The surface that this nanobody covered on its target, a DUF596 domain-containing protein from Moraxella, was a largely helical patch of tryptophan and aliphatic side chains. The bordering loops added a proline and several polar groups. Every structure and every effect on binding described here was predicted by computation, and none was measured.

The target sequence was: MKQIELIIHTFLNRHFASELYFLWDDVWAVSENLIQPPCEEIIYDNETAFFLALELLFAQNYCRLITNDGNKEIDDEIAKMDAKQACQLLKDVWIGEEAMNKLDEENQYVGWWFRILCPYNIVHRYVDEDGEERWVLN

The starting nanobody was: EVQLVESGGGLVQPGGSLTLSCAASGFTFSRYAMAWYRQAPGKKRELVAGINIGSSAVYMDSVKGRFTISRDNAKNSVYLQMNSLRAEDTAVYYCAAYTYLGRLREYWGQGTLVTVSS

Backbone model:
């Protein structure tokens, strides 16, 4: 399985409606050969792999970006964006792997930037028994 | 001027409860993540709990199930409800404010002392 395909497969097979942090965690786990079956080749660095995977999740309508504070005006604007535009919002606030790792070390808490500081998260598409589409984070 | 003012500390018996408050002023409170830290004598300051701008919370393992962080954006305040207090919870407690870039200007409050002793 190719690197990006394995990341997405691993992420979507997690606990349904996994938060954005866990996509980053899966990128890292794939790059370290912790996922079975392992990918045959690591082509992309972690940040490139993360945003390629995220763009595909958005483009294929598995996930979409939302604000963490429930800002309806911004959320409505995001809903009009294509996958590259939505990824760019996260890129605009992205602080880099080194800075994220320093925050985790300083706070002794893994995922500090994603879980506390990041202004965005993702919601997952769920189609219920009646065929109604819902967007959930759980 | 940006201010963070902690209150609610005191002396309490093991198993007791306290609610800490942090009143914020001088910035748009609702746009900031908030956290509580504590520092016991002779130890480094450590994270206790954090809360994002949407009120999702994280906790250090030793306080999970006993402490609850919350925020009231209308009152520009963050709270720490501490239940089932233990001697090891004795520390000066501080609140802090953050943007997505990290801590904004090292906003440490003056702290509030919590002493858990029989």
């Amino acid at each position: 399985m190719k690197q990006i395909e394995l990341i997405i497969h691993t992420f979507l097979n997690r606990h349904f409606a996994s938060e954005l942090y866990f996509l980053w965690d899966d990128v890292w786990a794939v790059s370290e050969n912790l996922i079975q079956p392992p990918c045959e080749e690591i082509i992309y660095d972690n940040e490139t792999a993360f945003f390629l995977a995220l763009e595909l999740l958005f483009a294929q309508n598995y996930c979409r970006l939302i604000t963490n504070d429930g800002n309806k005006e911004i959320d409505d604007e995001i809903a009009k964006m294509d996958a590259k535009q939505a990824c760019q919002l996260l890129k605009d606030v992205w602080i880099g792997e080194e800075a994220m790792n320093k925050l985790d070390e300083e706070n002794q808490y893994v995922g500090w930037w994603f879980r506390i500081l990041c202004p965005y998260n993702i919601v997952h598409r769920y189609v219920d028994e009646d065929g109604e589409e819902r967007w959930v984070l759980n | 001027e940006v201010q963070l003012v902690e209150s609610g500390g005191g002396l309490v018996q093991p198993g007791g409860s306290l609610t800490l408050s942090c009143a914020a002023s001088g910035f748009t409170f609702s746009r900031y993540a908030m956290a509580w830290y504590r520092q016991a004598p002779g130890k480094k300051r450590e994270l206790v709990a954090g809360i994002n701008i949407g009120s999702s919370a994280v906790y250090m393992d030793s306080v999970k199930g006993r402490f609850t962080i919350s925020r009231d954006n209308a009152k520009n305040s963050v709270y720490l409800q501490m239940n089932s207090l233990r001697a090891e919870d004795t520390a000066v407690y501080y609140c802090a404010a953050y943007t997505y870039l990290g801590r904004l200007r090292e906003y440490w409050g003056q702290g509030t002392l919590v002493t858990v002793s029989s």

Residues are numbered sequentially along each chain, without an antibody numbering scheme. In the binder's first variable loop, CDR1, Ala33 and Ala35 lay against target Ile116 and Trp112, respectively. In CDR2, Asn52 met target Ile116, Ile53 met target Asn68, Asp69 and Pro119, and Val58 rested among target Tyr109, Trp112, Arg115 and Ile116. In CDR3, Tyr98 touched target Leu117 and Tyr100 touched target Val93. From the framework, Tyr37 formed a hydrogen bond with target Asn107, while Leu47 covered target Asn107 and Trp112. Each trial mutated the template, meaning the best binder design so far, and was compared with it.

Trial 1 changed asparagine 52 to threonine in CDR2, and the variant was predicted to bind far worse. The asparagine had rested against target Ile116, whereas with threonine the model could not place the binder reliably. Threonine branches close to the backbone and lacks the amide, so either shape or polarity may have mattered.

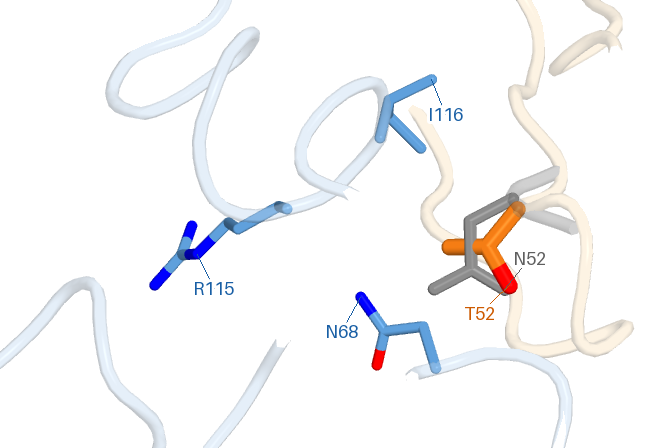
Asparagine 52 to threonine, with the old side chain in gray, the new one in orange, and target Asn68, Arg115 and Ile116 in blue. Throughout, dashed lines are the polar contacts of just the one model drawn; the text goes by what most predictions agree on, which may be fewer bonds.

In trial 2, mutating alanine 33 to tryptophan in CDR1 made the design much less likely to bind, by the model. Alanine had sat against target Ile116, and no dependable complex emerged after the change. Although the patch was hydrophobic, a site that suited a methyl group probably had no room for an indole ring.

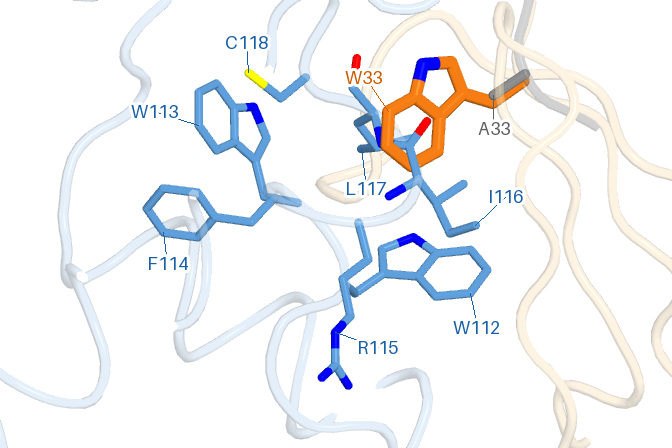
Alanine 33 to tryptophan, laid onto the template's pose beside target residues Trp112 through Cys118.

Trial 3 combined glycine 54 to serine in CDR2 with tyrosine 100 to methionine in CDR3, and it underperformed severely in silico. The glycine had only grazed target Asn68 and Asp69, and the tyrosine had met target Val93. The variant's position on the target was uncertain. Serine may have restricted a turn, or methionine may have fitted poorly, but the two effects could not be separated.

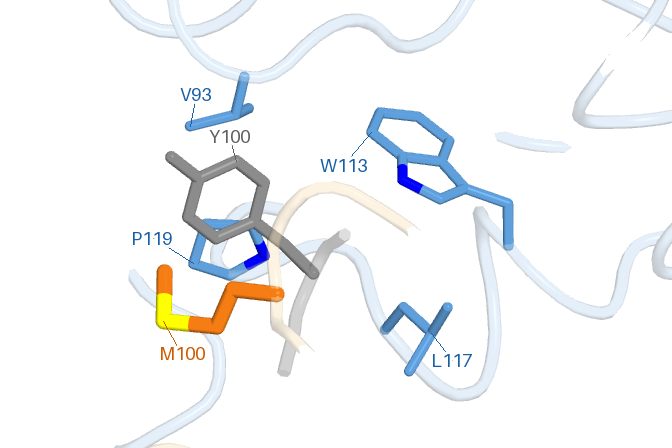
Tyrosine 100 to methionine, with target Val93, Trp113, Leu117 and Pro119.

Trial 4, isoleucine 53 to leucine in CDR2, was predicted to bind better. Leucine kept the contacts with target Asp69 and Pro119 and gave up target Asn68, which binder Asn52 now touched. Moving the branch one carbon outward preserved hydrophobic bulk and may have let the loop settle differently. Leu53 entered the template.

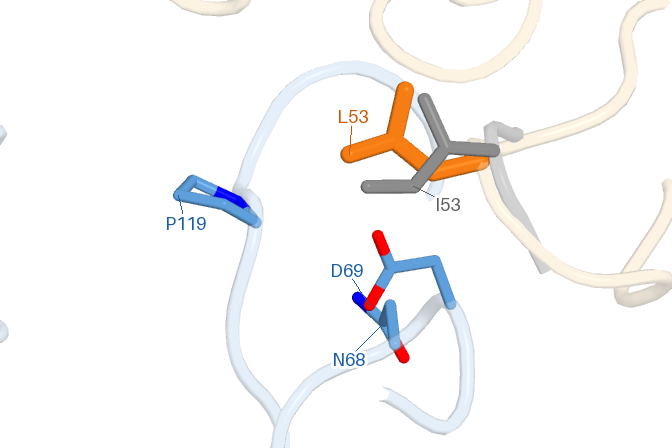
Isoleucine 53 to leucine, with target Asn68, Asp69 and Pro119.

With tyrosine 100 to phenylalanine in CDR3, trial 5 underperformed in silico. In this template the tyrosine touched target Val93 and Pro119, and its backbone formed a hydrogen bond with target Trp113. Phenylalanine retained only Val93, although binder Tyr37 gained packing against target Asn107. Since phenylalanine has the same backbone, the missing bond suggested that removing the hydroxyl had shifted the loop. The tyrosine stayed.

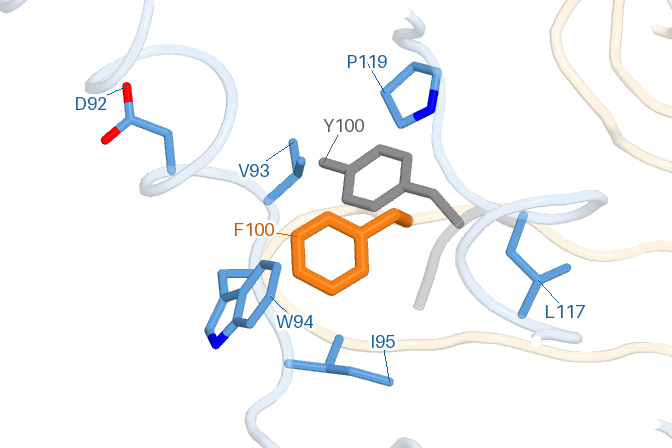
Tyrosine 100 to phenylalanine, with target Asp92 through Ile95, Leu117 and Pro119.

Trial 6 paired asparagine 52 to serine in CDR2 with tyrosine 98 to phenylalanine in CDR3, and the model found binding far less likely. The asparagine had contacted target Asn68 and Ile116, and the tyrosine target Leu117. Both substitutions were chemically conservative, yet no credible arrangement of the complex remained. This trial alone could not assign the loss to either.

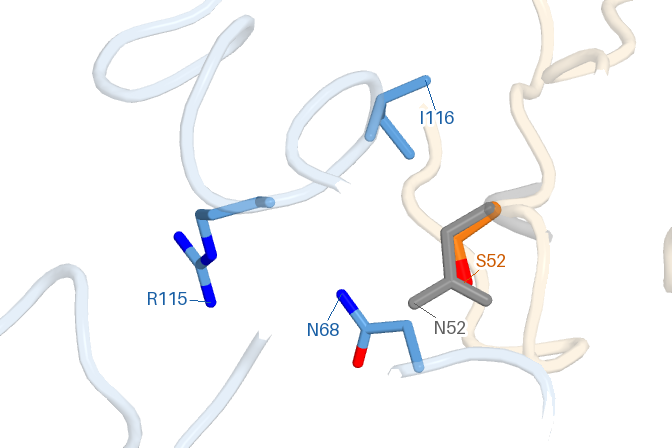
Asparagine 52 to serine, laid onto the template's pose beside target Asn68, Arg115 and Ile116.

Trial 7 made the asparagine 52 to serine mutation alone, and it too was predicted to bind far worse. Where asparagine had reached target Asn68 and Ile116, serine left the binder without a trustworthy placement. This mutation was therefore enough to produce a loss like that of trial 6. Taken with the threonine result, it suggested that a short hydroxyl side chain could not replace the reach or polarity of the amide.

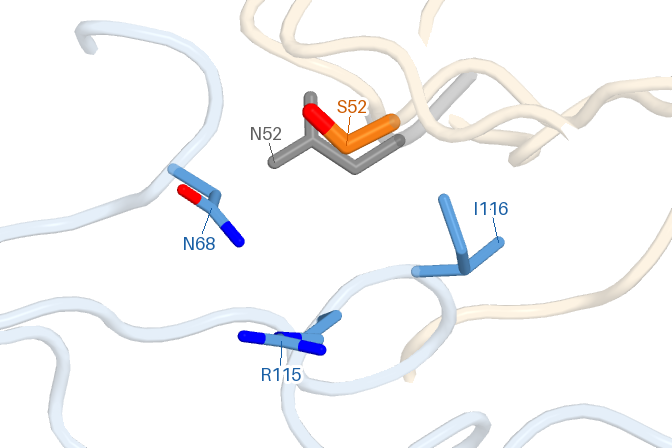
Asparagine 52 to serine, with target Asn68, Arg115 and Ile116.

In trial 8, threonine 99 to aspartate in CDR3 outperformed the template in silico. Both residues made only glancing contact with target Leu117, so the contacts did not explain the gain. An effect of the negative charge on loop shape or on longer-range electrostatics was possible. The template now carried Leu53 and Asp99.

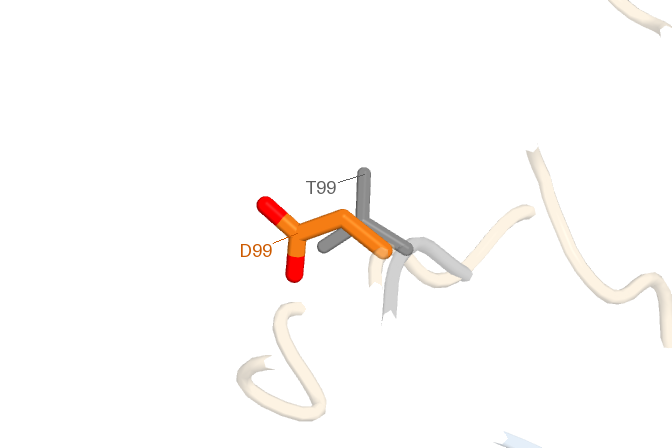
Threonine 99 to aspartate, with no target residue near enough to be drawn.

Trial 9 brought together valine 58 to tyrosine in CDR2 and tyrosine 98 to phenylalanine in CDR3, and predicted binding was much worse. Valine had nestled among target Tyr109, Trp112 and Ile116, while binder Tyr98 lay on target Leu117. The variant yielded no reliable complex. Crowding by a large ring at position 58 was a plausible cause, but neither mutation was tested alone.

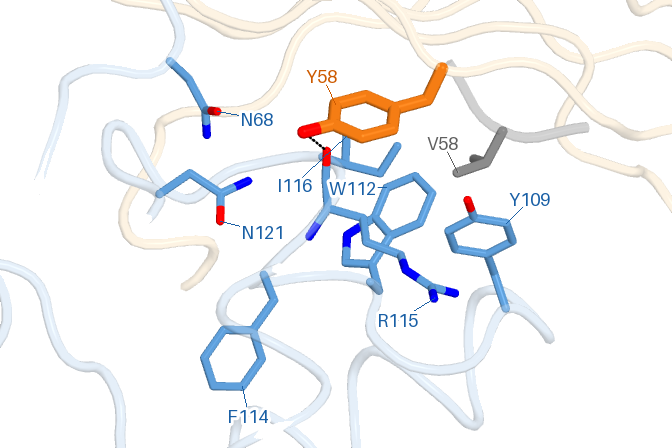
Valine 58 to tyrosine, with target residues including Tyr109, Trp112, Arg115 and Ile116.

Changing leucine 53 to lysine in CDR2, in trial 10, left the design far less likely to bind, by the model. In the current template leucine touched target Asn68, Asp69 and Pro119, but the lysine variant could not be positioned with confidence. A nearby aspartate does not guarantee a salt bridge, and partly burying a charge in place of a compact nonpolar group may have cost more than any attraction repaid.

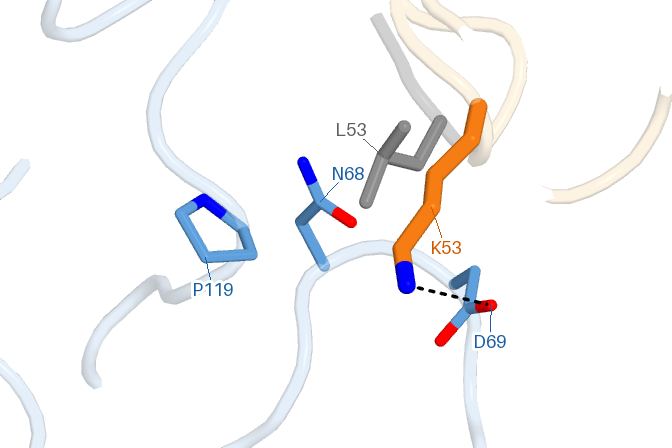
Leucine 53 to lysine, with target Asn68, Asp69 and Pro119.

Trial 11 returned leucine 53 to isoleucine and was predicted to bind better. Both side chains contacted target Asn68, Asp69 and Pro119. Elsewhere, binder Ala33 lost touch with target Leu117, and binder Asn52 with target Asn68, so the contacts offered no clear reason for the gain. The order seen in trial 4 had reversed now that binder Asp99 was present, which could reflect dependence on the surrounding sequence or variability in the prediction. Ile53 was carried forward with Asp99.

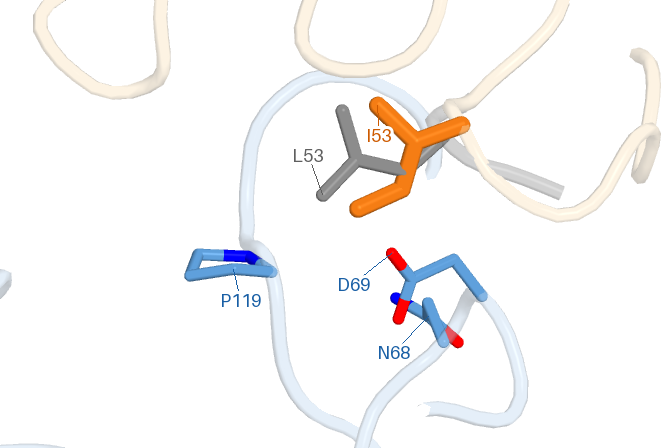
Leucine 53 to isoleucine, with target Asn68, Asp69 and Pro119.

Trial 12 coupled serine 56 to glycine in CDR2 with aspartate 99 to threonine in CDR3, and it underperformed by a wide margin in silico. Before and after, position 56 merely brushed target Ile116 and position 99 target Leu117, leaving the loss unexplained by contacts. The result agreed with the earlier preference for aspartate, although glycine might also have loosened CDR2.

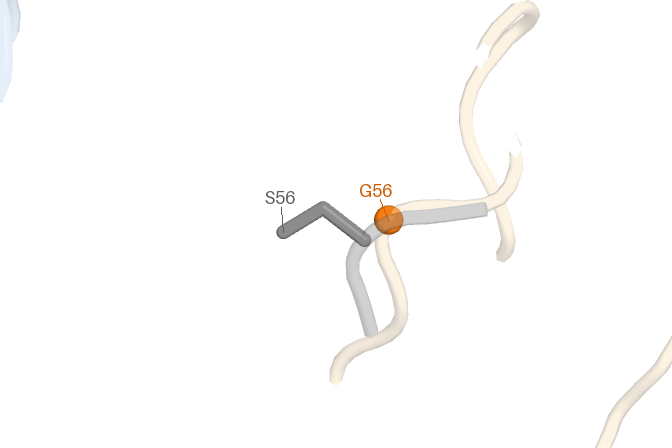
Serine 56 to glycine, with no target residue near enough to be drawn.

In trial 13, isoleucine 53 to histidine in CDR2 was predicted to bind worse. Histidine kept target Asp69 and Pro119 but lost Asn68, while binder Ala33 regained target Leu117 and binder Asn52 regained target Asn68. Leucine had produced a similar pattern in trial 4, so the difference probably lay in chemistry, with a flat, polar ring suiting this site less than an aliphatic group. The template kept isoleucine.

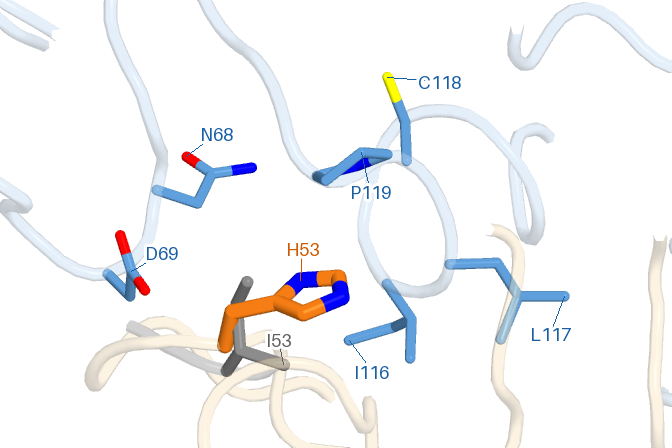
Isoleucine 53 to histidine, with target Asn68, Asp69 and Ile116 through Pro119.

Trial 14 joined isoleucine 53 to lysine in CDR2 with tyrosine 98 to serine in CDR3, and binding became much less likely in the model. Isoleucine had met target Asn68, Asp69 and Pro119, and tyrosine had covered target Leu117. The new complex was too uncertain for its contacts to be read. Lysine had already fared badly at position 53, so any separate cost of removing the aromatic ring remained unknown.

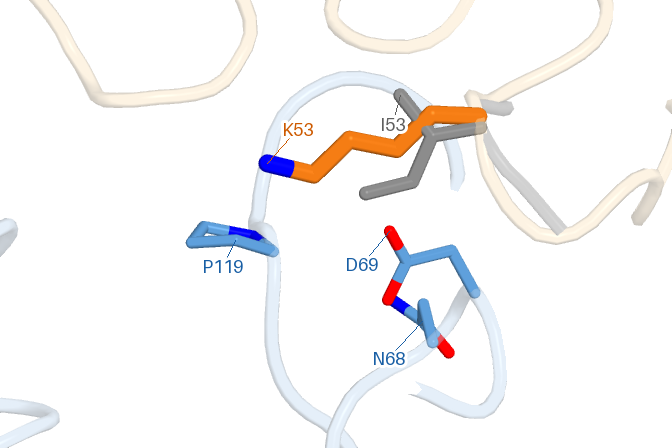
Isoleucine 53 to lysine, laid onto the template's pose beside target Asn68, Asp69 and Pro119.

Trial 15 changed tyrosine 100 to valine and leucine 101 to phenylalanine, both in CDR3, and the pair outperformed the template in silico. Tyrosine had touched target Val93 and bonded through its backbone to target Trp113, whereas valine lay against target Leu117 and Pro119. Leucine had scarcely reached target Ile95, whereas phenylalanine rested on target Pro119. Aromatic rings often stack well on proline, and together the new residues may have covered this nonpolar patch more snugly, though neither could be credited alone. Both were kept.

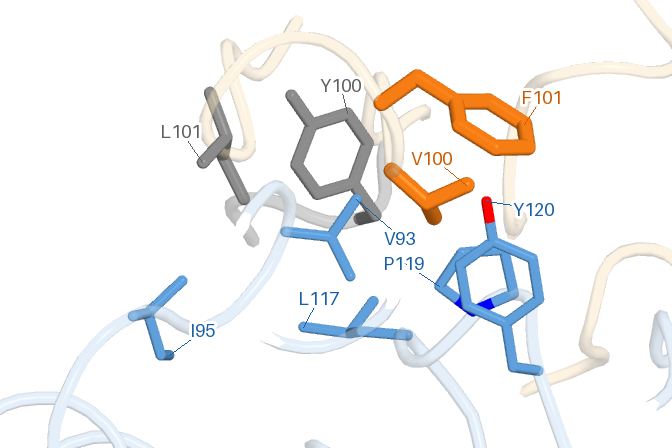
Tyrosine 100 to valine and leucine 101 to phenylalanine, with target Val93, Ile95, Leu117, Pro119 and Tyr120.

The design from trial 15 ranked highest in the series. It differed from the start by Asp99, Val100 and Phe101 and was predicted to bind far better, with moderate confidence in the modelled interface.

Its sequence was: EVQLVESGGGLVQPGGSLTLSCAASGFTFSRYAMAWYRQAPGKKRELVAGINIGSSAVYMDSVKGRFTISRDNAKNSVYLQMNSLRAEDTAVYYCAAYDVFGRLREYWGQGTLVTVSS

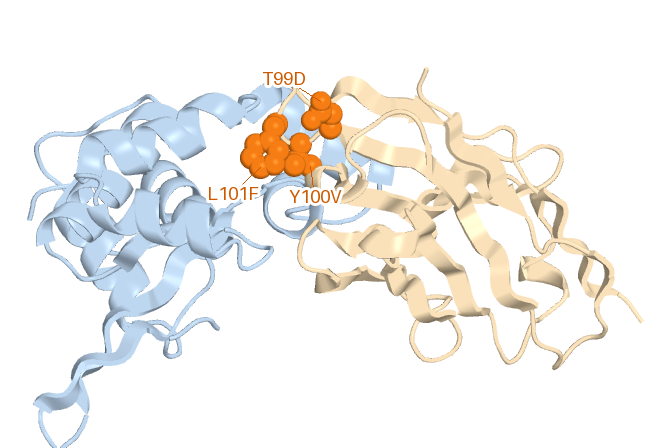
The whole final complex, with the target in pale blue, the binder in pale orange and the side chains that differ from the start as orange spheres.

For this target, the predictions favored close nonpolar coverage of its Trp112, Ile116, Leu117 and Pro119. On the binder, single mutations supported a small alanine at 33, the asparagine amide at 52, a branched aliphatic residue at 53, and aspartate at 99 despite its minimal contact. Valine at 100 and phenylalanine at 101 were favored as a pair. Binder Val58 and Tyr98 also carried the interface, although their requirements were never isolated.

Other contacts in the best design went untested. Binder Ala35 and Leu47 lay against target Trp112, and binder Leu104 against target Ile95 and Leu117. Hydrogen bonds linked binder Tyr37 to target Asn107 and binder Arg103 to the backbone of target Trp94.

The predictions argued against a bulky ring at binder position 33, serine or threonine at 52, lysine or histidine at 53, and simply removing the tyrosine hydroxyl at 100. Overall, they favored side chains sized to fit the hydrophobic patch in CDR1 and CDR2, together with a CDR3 that presented nonpolar surface to target Leu117 and Pro119.